# A minibinder against a Haloferacaceae PRC-barrel protein

The binder covered a patch of strands and loops on a PRC-barrel domain-containing protein from Haloferacaceae, where glutamates and aspartates surrounded an exposed leucine. The second and third helices of the 93-residue minibinder faced this surface.

Target sequence: MSRNFRGEDEGKRVVDHEGNDVGTIELVGDNDEYANVERGGSITEGLMEMLGWESDDDNRLHREHVEEANDEEVRLKEPQARHG

Starting binder: NRELARIDRFLARIAGAARRNAELMKIYKIIRYNRSDYVRVLQRQREQIEAIRAGRDVGRARRRLARYQGVERRTLARIRRKEREADAVVAAL

Here is the predicted structure of the unmutated complex.
């Protein structure tokens, strides 16, 4: 998305491009291009790759992966990485 | 803050090895940025406590405080897992 995360984004639901649950925004970072996500639900391998999440402990979301954030949710972009 | 002092001692203990080991440096940096998040979430909690004491939007402030307390626990847990990973790397050197 074109804007940085805001304090008001904390607590918003995070969904993938199809609306599947990814988690919840738990904390906007000191660098507000990033927010930490409390992960929930199943996260596809493609989405993990796009976000750079390699382990269960990875939860940092950059605004570049967000398609749109409204009052209720943060919706992620469609993964575009090619699988090897 | 006892947790911050503990984390700072841990970071100081491994700093030399991290300068010489890329895997350990990656873990060191992860601990550092989670420490910053821990400090930030504590500040957010203080703000909610002040709002509650002042009677300002108490229902919302209580809900936010509970949420930030959860964030605090998860952030500390993440730091401790990374500390264990760092110790394992150091032991293998």
């Amino acid at each position: 998305m074109s804007r940085n995360f805001r304090g008001e984004d904390e607590g918003k639901r995070v969904v993938d491009h199809e609306g599947n649950d990814v988690g919840t925004i738990e904390l906007v970072g000191d660098n507000d291009e990033y927010a930490n996500v409390e992960r929930g639900g199943s996260i596809t391998e493609g989405l993990m790759e796009m976000l750079g999440w390699e382990s269960d402990d990875d939860n940092r979301l950059h605004r570049e992966h967000v398609e749109e954030a409204n009052d209720e949710e943060v919706r992620l972009k469609e993964p575009q990485a090619r699988h090897g | 803050n006892r947790e911050l002092a503990r984390i700072d001692r841990f970071l100081a203990r491994i700093a030399g090895a991290a300068r010489r080991n890329a895997e350990l440096m990656k873990i060191y940096k992860i601990i550092r940025y989670n420490r910053s998040d821990y400090v930030r979430v504590l500040q957010r909690q203080r703000e909610q406590i002040e709002a509650i004491r002042a009677g300002r939007d108490v229902g919302r402030a209580r809900r936010r405080l509970a949420r930030y307390q959860g964030v605090e626990r998860r952030t500390l847990a993440r730091i401790r897992r990374k500390e264990r990973e760092a110790d394992a790397v150091v032991a293998a050197l």

All structures and binding outcomes were computed rather than measured. Each design was made from, and compared with, the current lead, the best design up to that point. Replacements always refer to the binder.

1. The first design carried p.Tyr33Trp/p.Asp37Tyr/p.Arg74Glu/p.Arg81Lys. On the target, the old residues had respectively contacted Arg60; Leu27 and Asn36; Glu26 and Glu38; and Asp57. The predicted verdict was greatly worsened binding. No reliable pose emerged. Reversing a charge beside two glutamates was a plausible cause, though not an isolated one.

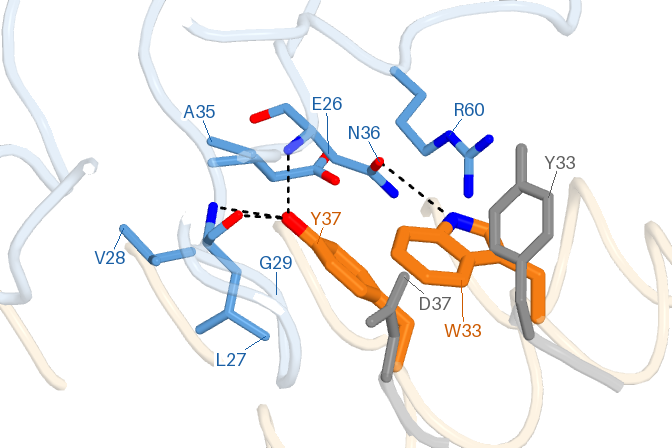
Replacements p.Asp37Tyr/p.Tyr33Trp near target Leu27, Asn36 and Arg60, with old side chains gray, new ones orange and target residues blue. In every panel, a dashed line is a polar contact in that particular model; the text counts only contacts that most of the models share.

2. In helix 2, p.Arg40Leu replaced an arginine that had salt-bridged target Asp30 and hydrogen-bonded to the target's Val28 backbone. It seemed favorable to predicted binding, and this design became the current lead. The leucine lay against target Leu27, Gly29 and Asp30, while binder Arg44 took over the backbone bond. Nonpolar packing was apparently gained without leaving that backbone unpartnered.

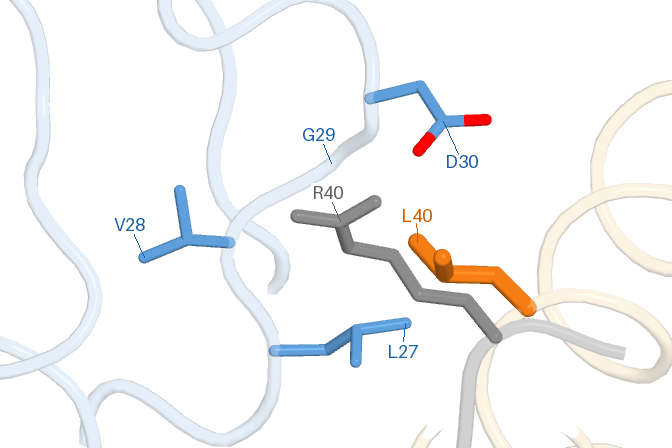
Replacement p.Arg40Leu beside target Leu27 through Asp30.

3. Next, p.Lys26Glu/p.Arg78Tyr/p.Arg81Val/p.Lys82Met replaced residues salt-bridged to target Glu54, Glu26 and Asp57. Modeling suggested that the binder lost much of its affinity. It could not be placed with confidence, perhaps because so much positive charge had been withdrawn from an acidic surface.

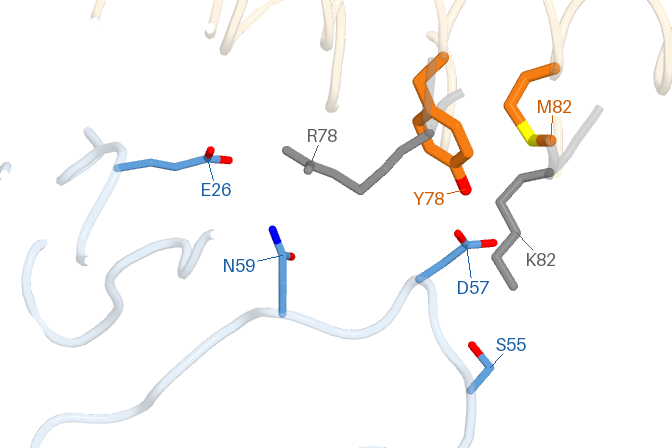
Replacements p.Arg78Tyr/p.Lys82Met near target Glu26 and Asp57.

4. In helix 3, p.Arg67Phe replaced an arginine that had paired with target Glu10 and bonded to the target's Glu26 backbone. There was reason to expect much weaker binding. The ring rested on target Glu10, Gly11 and Glu26, but in this sequence its packing apparently did not repay the lost polar bonds.

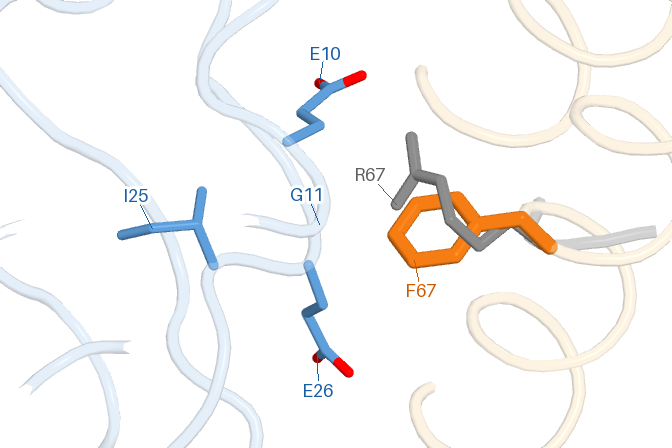
Replacement p.Arg67Phe beside target Glu10, Gly11 and Glu26.

5. Replacement p.Arg74Tyr altered the helix 3 residue bridging target Glu26 and Glu38. The computed consequence was greatly weakened binding. Tyrosine found no lasting partner, suggesting that these two strand carboxylates called for a long, positively charged side chain.

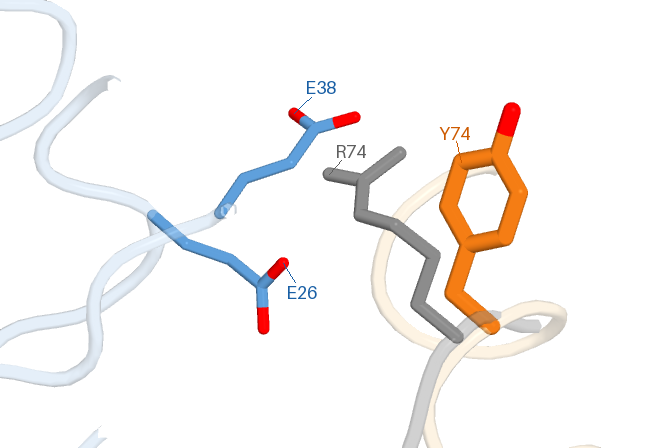
Replacement p.Arg74Tyr with target Glu26 and Glu38.

6. In helix 2, p.Arg44Phe replaced the partner of target Glu10 and the Val28 backbone. The verdict from modeling was worsened binding. Phenylalanine settled on target Leu27, which binder Leu40 no longer touched, and binder Lys82 lost target Asp57. The ring probably traded two polar bonds for packing that leucine had already supplied.

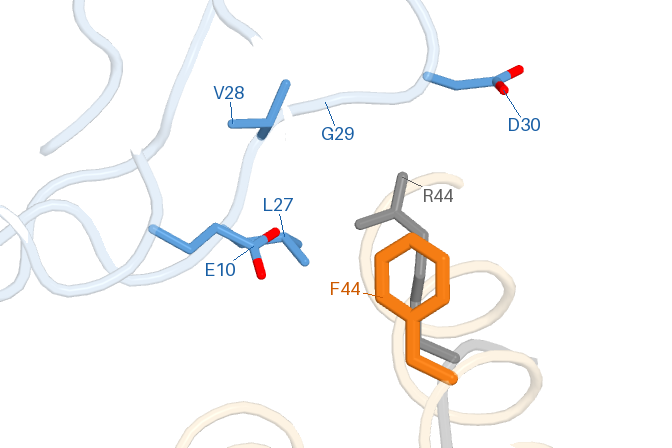
Replacement p.Arg44Phe near target Glu10, Leu27 and Val28.

7. Replacement p.Asp37Asn changed a helix 2 residue that had touched target Leu27 and hydrogen-bonded to target Asn36. It appeared favorable to modeled binding and was carried forward. Asparagine kept both contacts, and binder Tyr33 gained packing against target Asn36. The amide likely preserved the fit while removing a negative charge near an acidic surface.

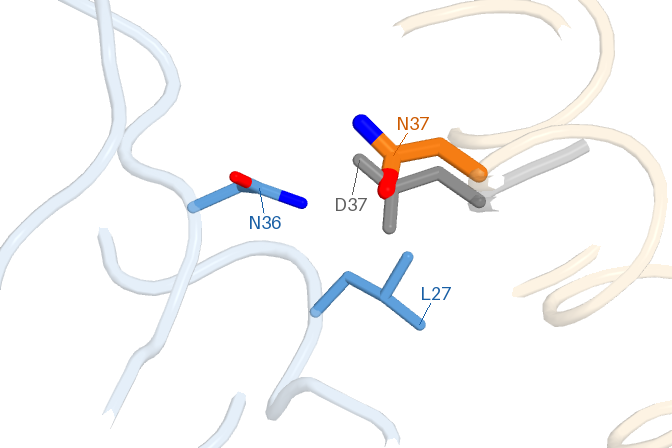
Replacement p.Asp37Asn beside target Leu27 and Asn36.

8. This design combined p.Val41Met/p.Arg60His/p.Arg74His/p.Glu85His. Binder Val41 had lacked a stable contact, Arg60 had grazed target Glu8, Arg74 had bridged the two glutamates, and Glu85 had lain near target Asp57. Modeling pointed to a large loss of affinity. His74 only brushed target Glu38 and the others held no contact, making the missing salt bridges the likeliest cause.

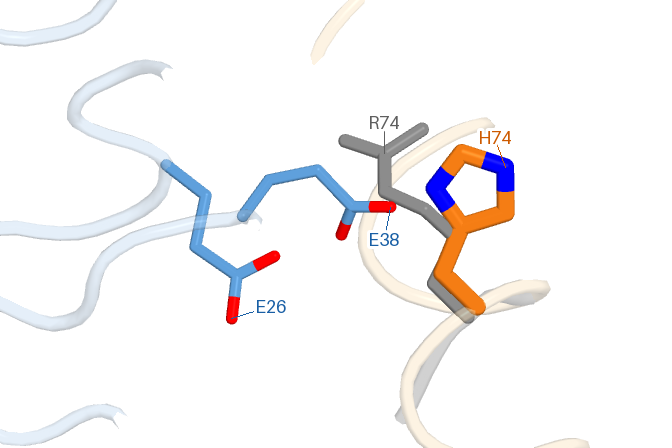
Replacement p.Arg74His with target Glu26 and Glu38.

9. Replacements p.Arg44Thr/p.Val71Arg/p.Arg74Asn/p.Arg78Tyr changed residues that had together engaged target Glu10, Val28, Glu26 and Glu38. Much weaker binding was to be expected. The binder adopted another pose, with Arg71 pairing with target Asp21 and Tyr78 lying along target Ser42 to Thr44. Losing several salt bridges together may have released the original arrangement.

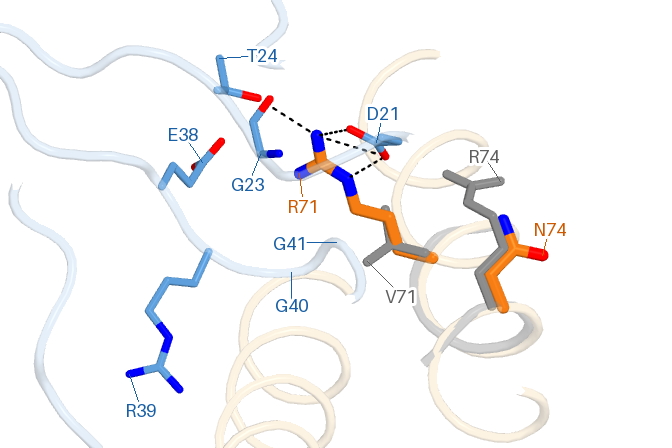
Replacements p.Val71Arg/p.Arg74Asn near target Asp21, Thr24 and Glu38, with the old binder laid onto the new pose.

10. Late in helix 3, p.Glu85Arg reversed a negative charge lying close to target Asp57. The predicted consequence was essentially preserved binding, and the current lead stood. Arginine formed no steady contact, so this position was probably too peripheral for its charge to matter much.

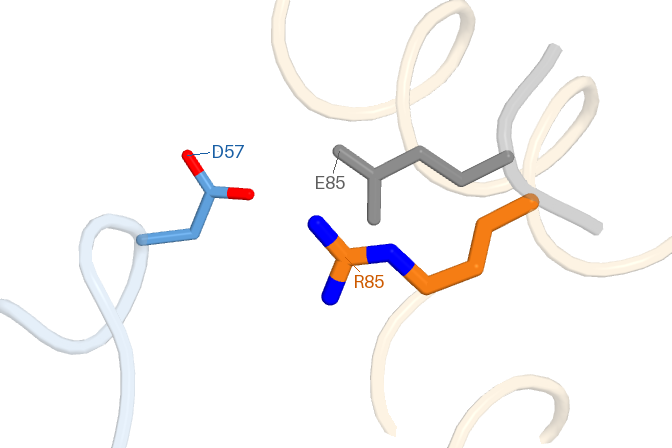
Replacement p.Glu85Arg with target Asp57.

11. In helix 2, p.Lys26Arg replaced a lysine salt-bridged to target Glu54. The computed verdict was roughly steady binding, and lysine was kept. Arginine scarcely reached the glutamate, implying that the bridge had contributed little.

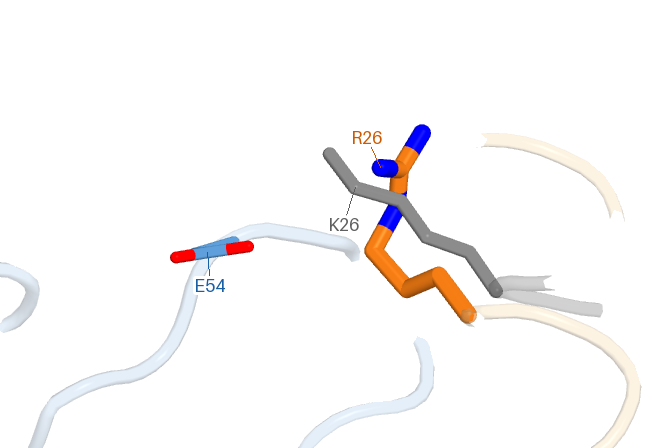
Replacement p.Lys26Arg with target Glu54.

12. Replacements p.Arg64Tyr/p.Arg67Asp/p.Tyr68Phe/p.Arg74Met all fell in helix 3. The first three positions had respectively grazed, salt-bridged and hydrogen-bonded target Glu10, while the last had held target Glu26 and Glu38. The set seemed highly unfavorable to predicted binding. No dependable pose was found, plausibly because both acidic sites lost partners at once.

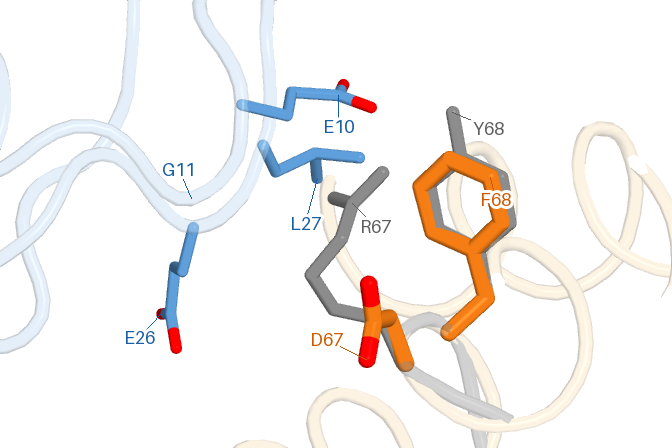
Replacements p.Arg67Asp/p.Tyr68Phe near target Glu10 and Glu26, with the variant laid onto the earlier pose.

13. Next came p.Met25Trp/p.Tyr33Arg/p.Asn37Asp/p.Leu40Arg. Binder Met25 had made no stable contact, Tyr33 had touched target Asn36 and Arg60, and Asn37 and Leu40 had shared target Leu27. Modeling suggested a steep fall in affinity. Binder Arg33 now faced the like charge of target Arg60, and both earlier gains were undone; any of these could have contributed.

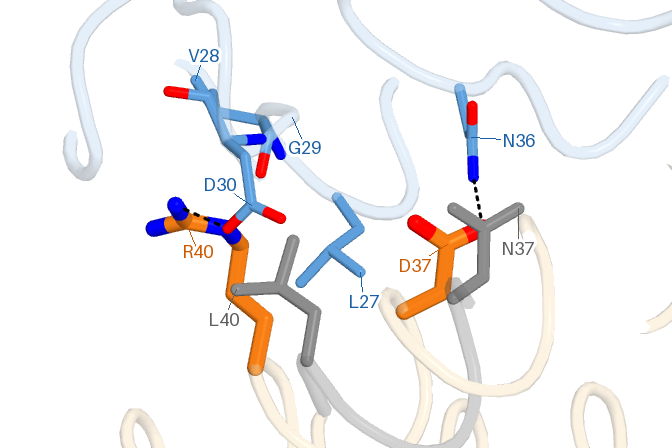
Replacements p.Leu40Arg/p.Asn37Asp near target Leu27, Asp30 and Asn36.

14. Alone, p.Leu40Arg replaced the leucine lying on target Leu27, Gly29 and Asp30. There were grounds to expect far weaker binding. Arginine kept those contacts, salt-bridged target Asp30 and took the target's Val28 backbone from binder Arg44. The contacts did not readily explain so large a drop, although the two arginines may have competed.

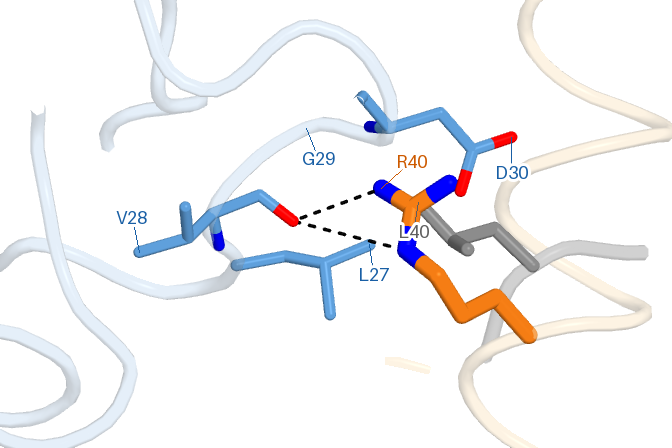
Replacement p.Leu40Arg beside target Leu27 through Asp30.

15. In helix 3, p.Arg78His replaced an arginine paired with target Glu26. The modeled consequence was largely preserved binding, and the current lead remained. Histidine hydrogen-bonded to target Asp57, which gained binder Ile30 but lost binder Arg81 as a partner. Gains and losses across the interface presumably balanced.

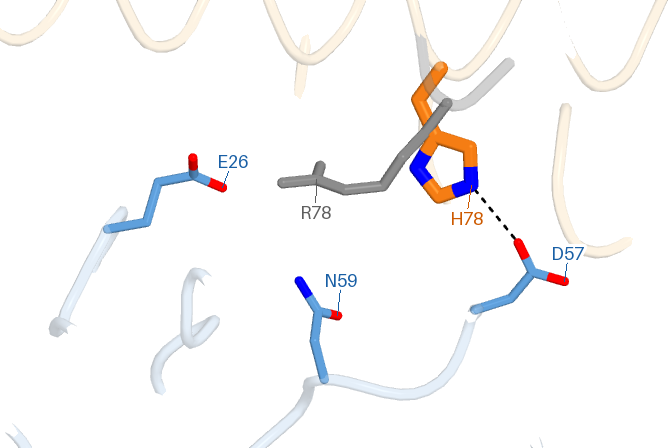
Replacement p.Arg78His near target Glu26 and Asp57.

16. Replacement p.Gln43Glu altered a helix 2 residue with no regular target partner. The predicted verdict was about steady binding, and it was not adopted. Glutamate likewise stayed clear of the target, which probably made its charge tolerable.

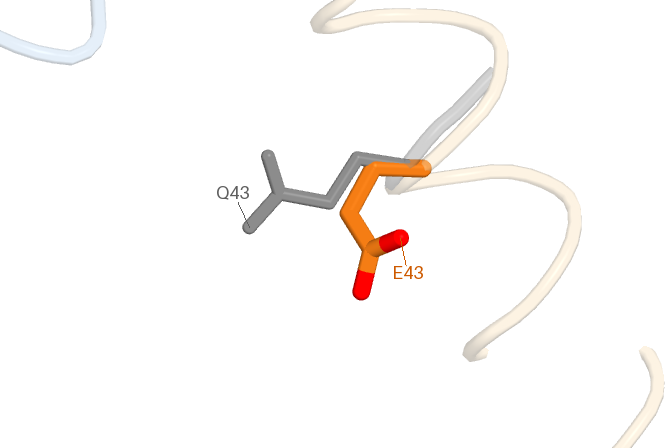
Replacement p.Gln43Glu, with no target residue close enough to draw.

17. This design carried p.Lys29Glu/p.Ile49Arg/p.Gly59Pro/p.Arg67Phe. Only binder Arg67 had engaged the target steadily, at Glu10. The combination seemed favorable to computed binding, and all four entered the current lead. Phenylalanine covered target Glu10, Gly11, Thr24 and Glu26. Binder Val41 reached target Leu27 and Ile30 reached target Asp57, though a few contacts lapsed, including the hydrogen bond from binder Asn37. Given design 4, the ring's value apparently depended on context, whether Asn37 or the three accompanying replacements; none could be credited alone.

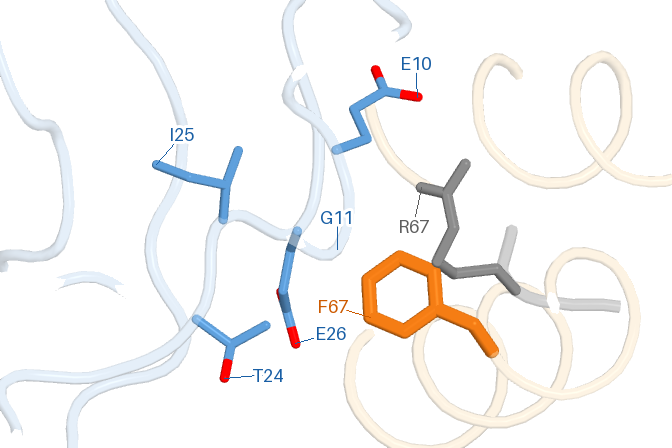
Replacement p.Arg67Phe beside target Glu10, Gly11, Thr24 and Glu26.

18. Replacements p.Phe67His/p.Val71Arg/p.Arg74Phe/p.Arg78Lys changed a stripe of helix 3 residues that had all contacted target Glu26. Modeling indicated a large loss of affinity. Binder Arg71 now bridged target Glu26 and Glu38, but His67 offered only a backbone hydrogen bond, Phe74 was disengaged and Lys78 merely skimmed target Asp57. Relocating the positive charge apparently could not compensate.

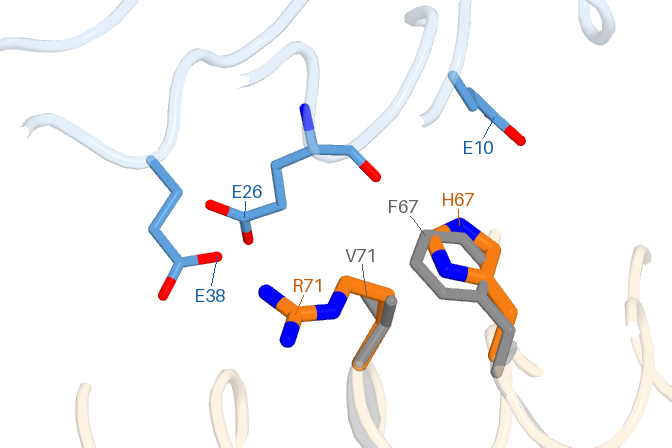
Replacements p.Phe67His/p.Val71Arg near target Glu10, Glu26 and Glu38, with the old binder laid onto the new pose.

19. In helix 3, p.Tyr68Trp replaced a tyrosine that had both pressed against and hydrogen-bonded to target Glu10. There was reason to expect much weaker binding. The pose became uncertain, perhaps because the bulkier indole could neither fit the space nor reproduce the hydroxyl's bond.

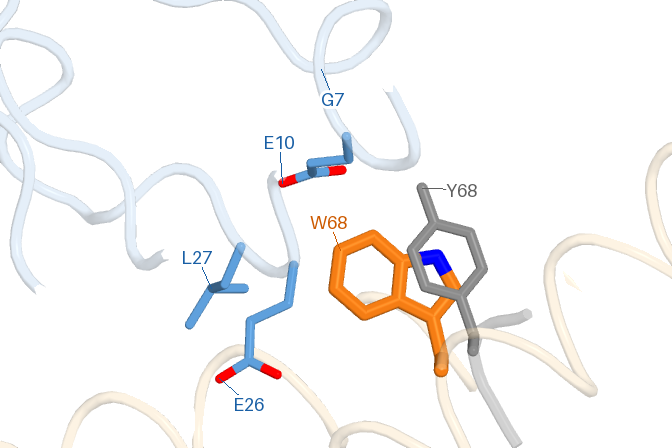
Replacement p.Tyr68Trp near target Gly7, Glu10, Glu26 and Leu27.

Design 17 was the best overall, with a confidently modeled interface and far better predicted binding than the start. It carried p.Lys29Glu/p.Asp37Asn/p.Arg40Leu/p.Ile49Arg/p.Gly59Pro/p.Arg67Phe.

Final binder: NRELARIDRFLARIAGAARRNAELMKIYEIIRYNRSNYVLVLQRQREQREAIRAGRDVPRARRRLAFYQGVERRTLARIRRKEREADAVVAAL

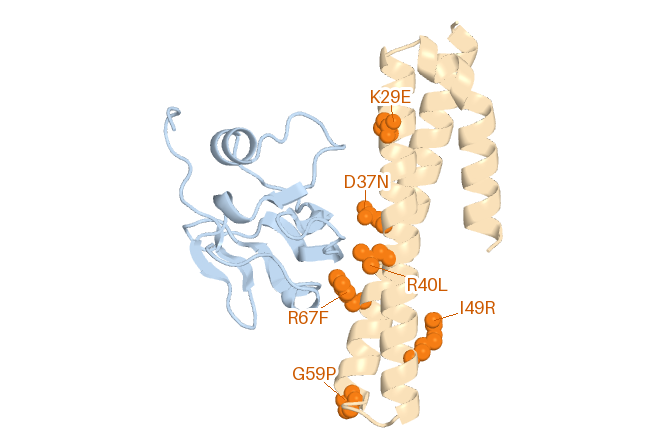
The final complex, with the target pale blue, the binder pale orange and side chains differing from the start as orange spheres.

The predictions favored uncharged side chains around target Leu27, notably binder Leu40 and Asn37, with Val41 and Val71 completing the packing and Tyr33 covering target Asn36 and Arg60 nearby. They also favored well-placed partners for the target's carboxylates: binder Arg74 for Glu26 and Glu38, and binder Arg44 and Tyr68 for Glu10. Phenylalanine at binder position 67 was favored only in combination, while positions 26, 43, 78 and 85 tolerated the single replacements tried.

The models disfavored arginine at binder position 40, aspartate at 37, aromatic rings in place of Arg44 or Arg74, tryptophan at 68, and removing several basic contacts together. Acidic as this surface was, positive charge appeared to help only at particular positions.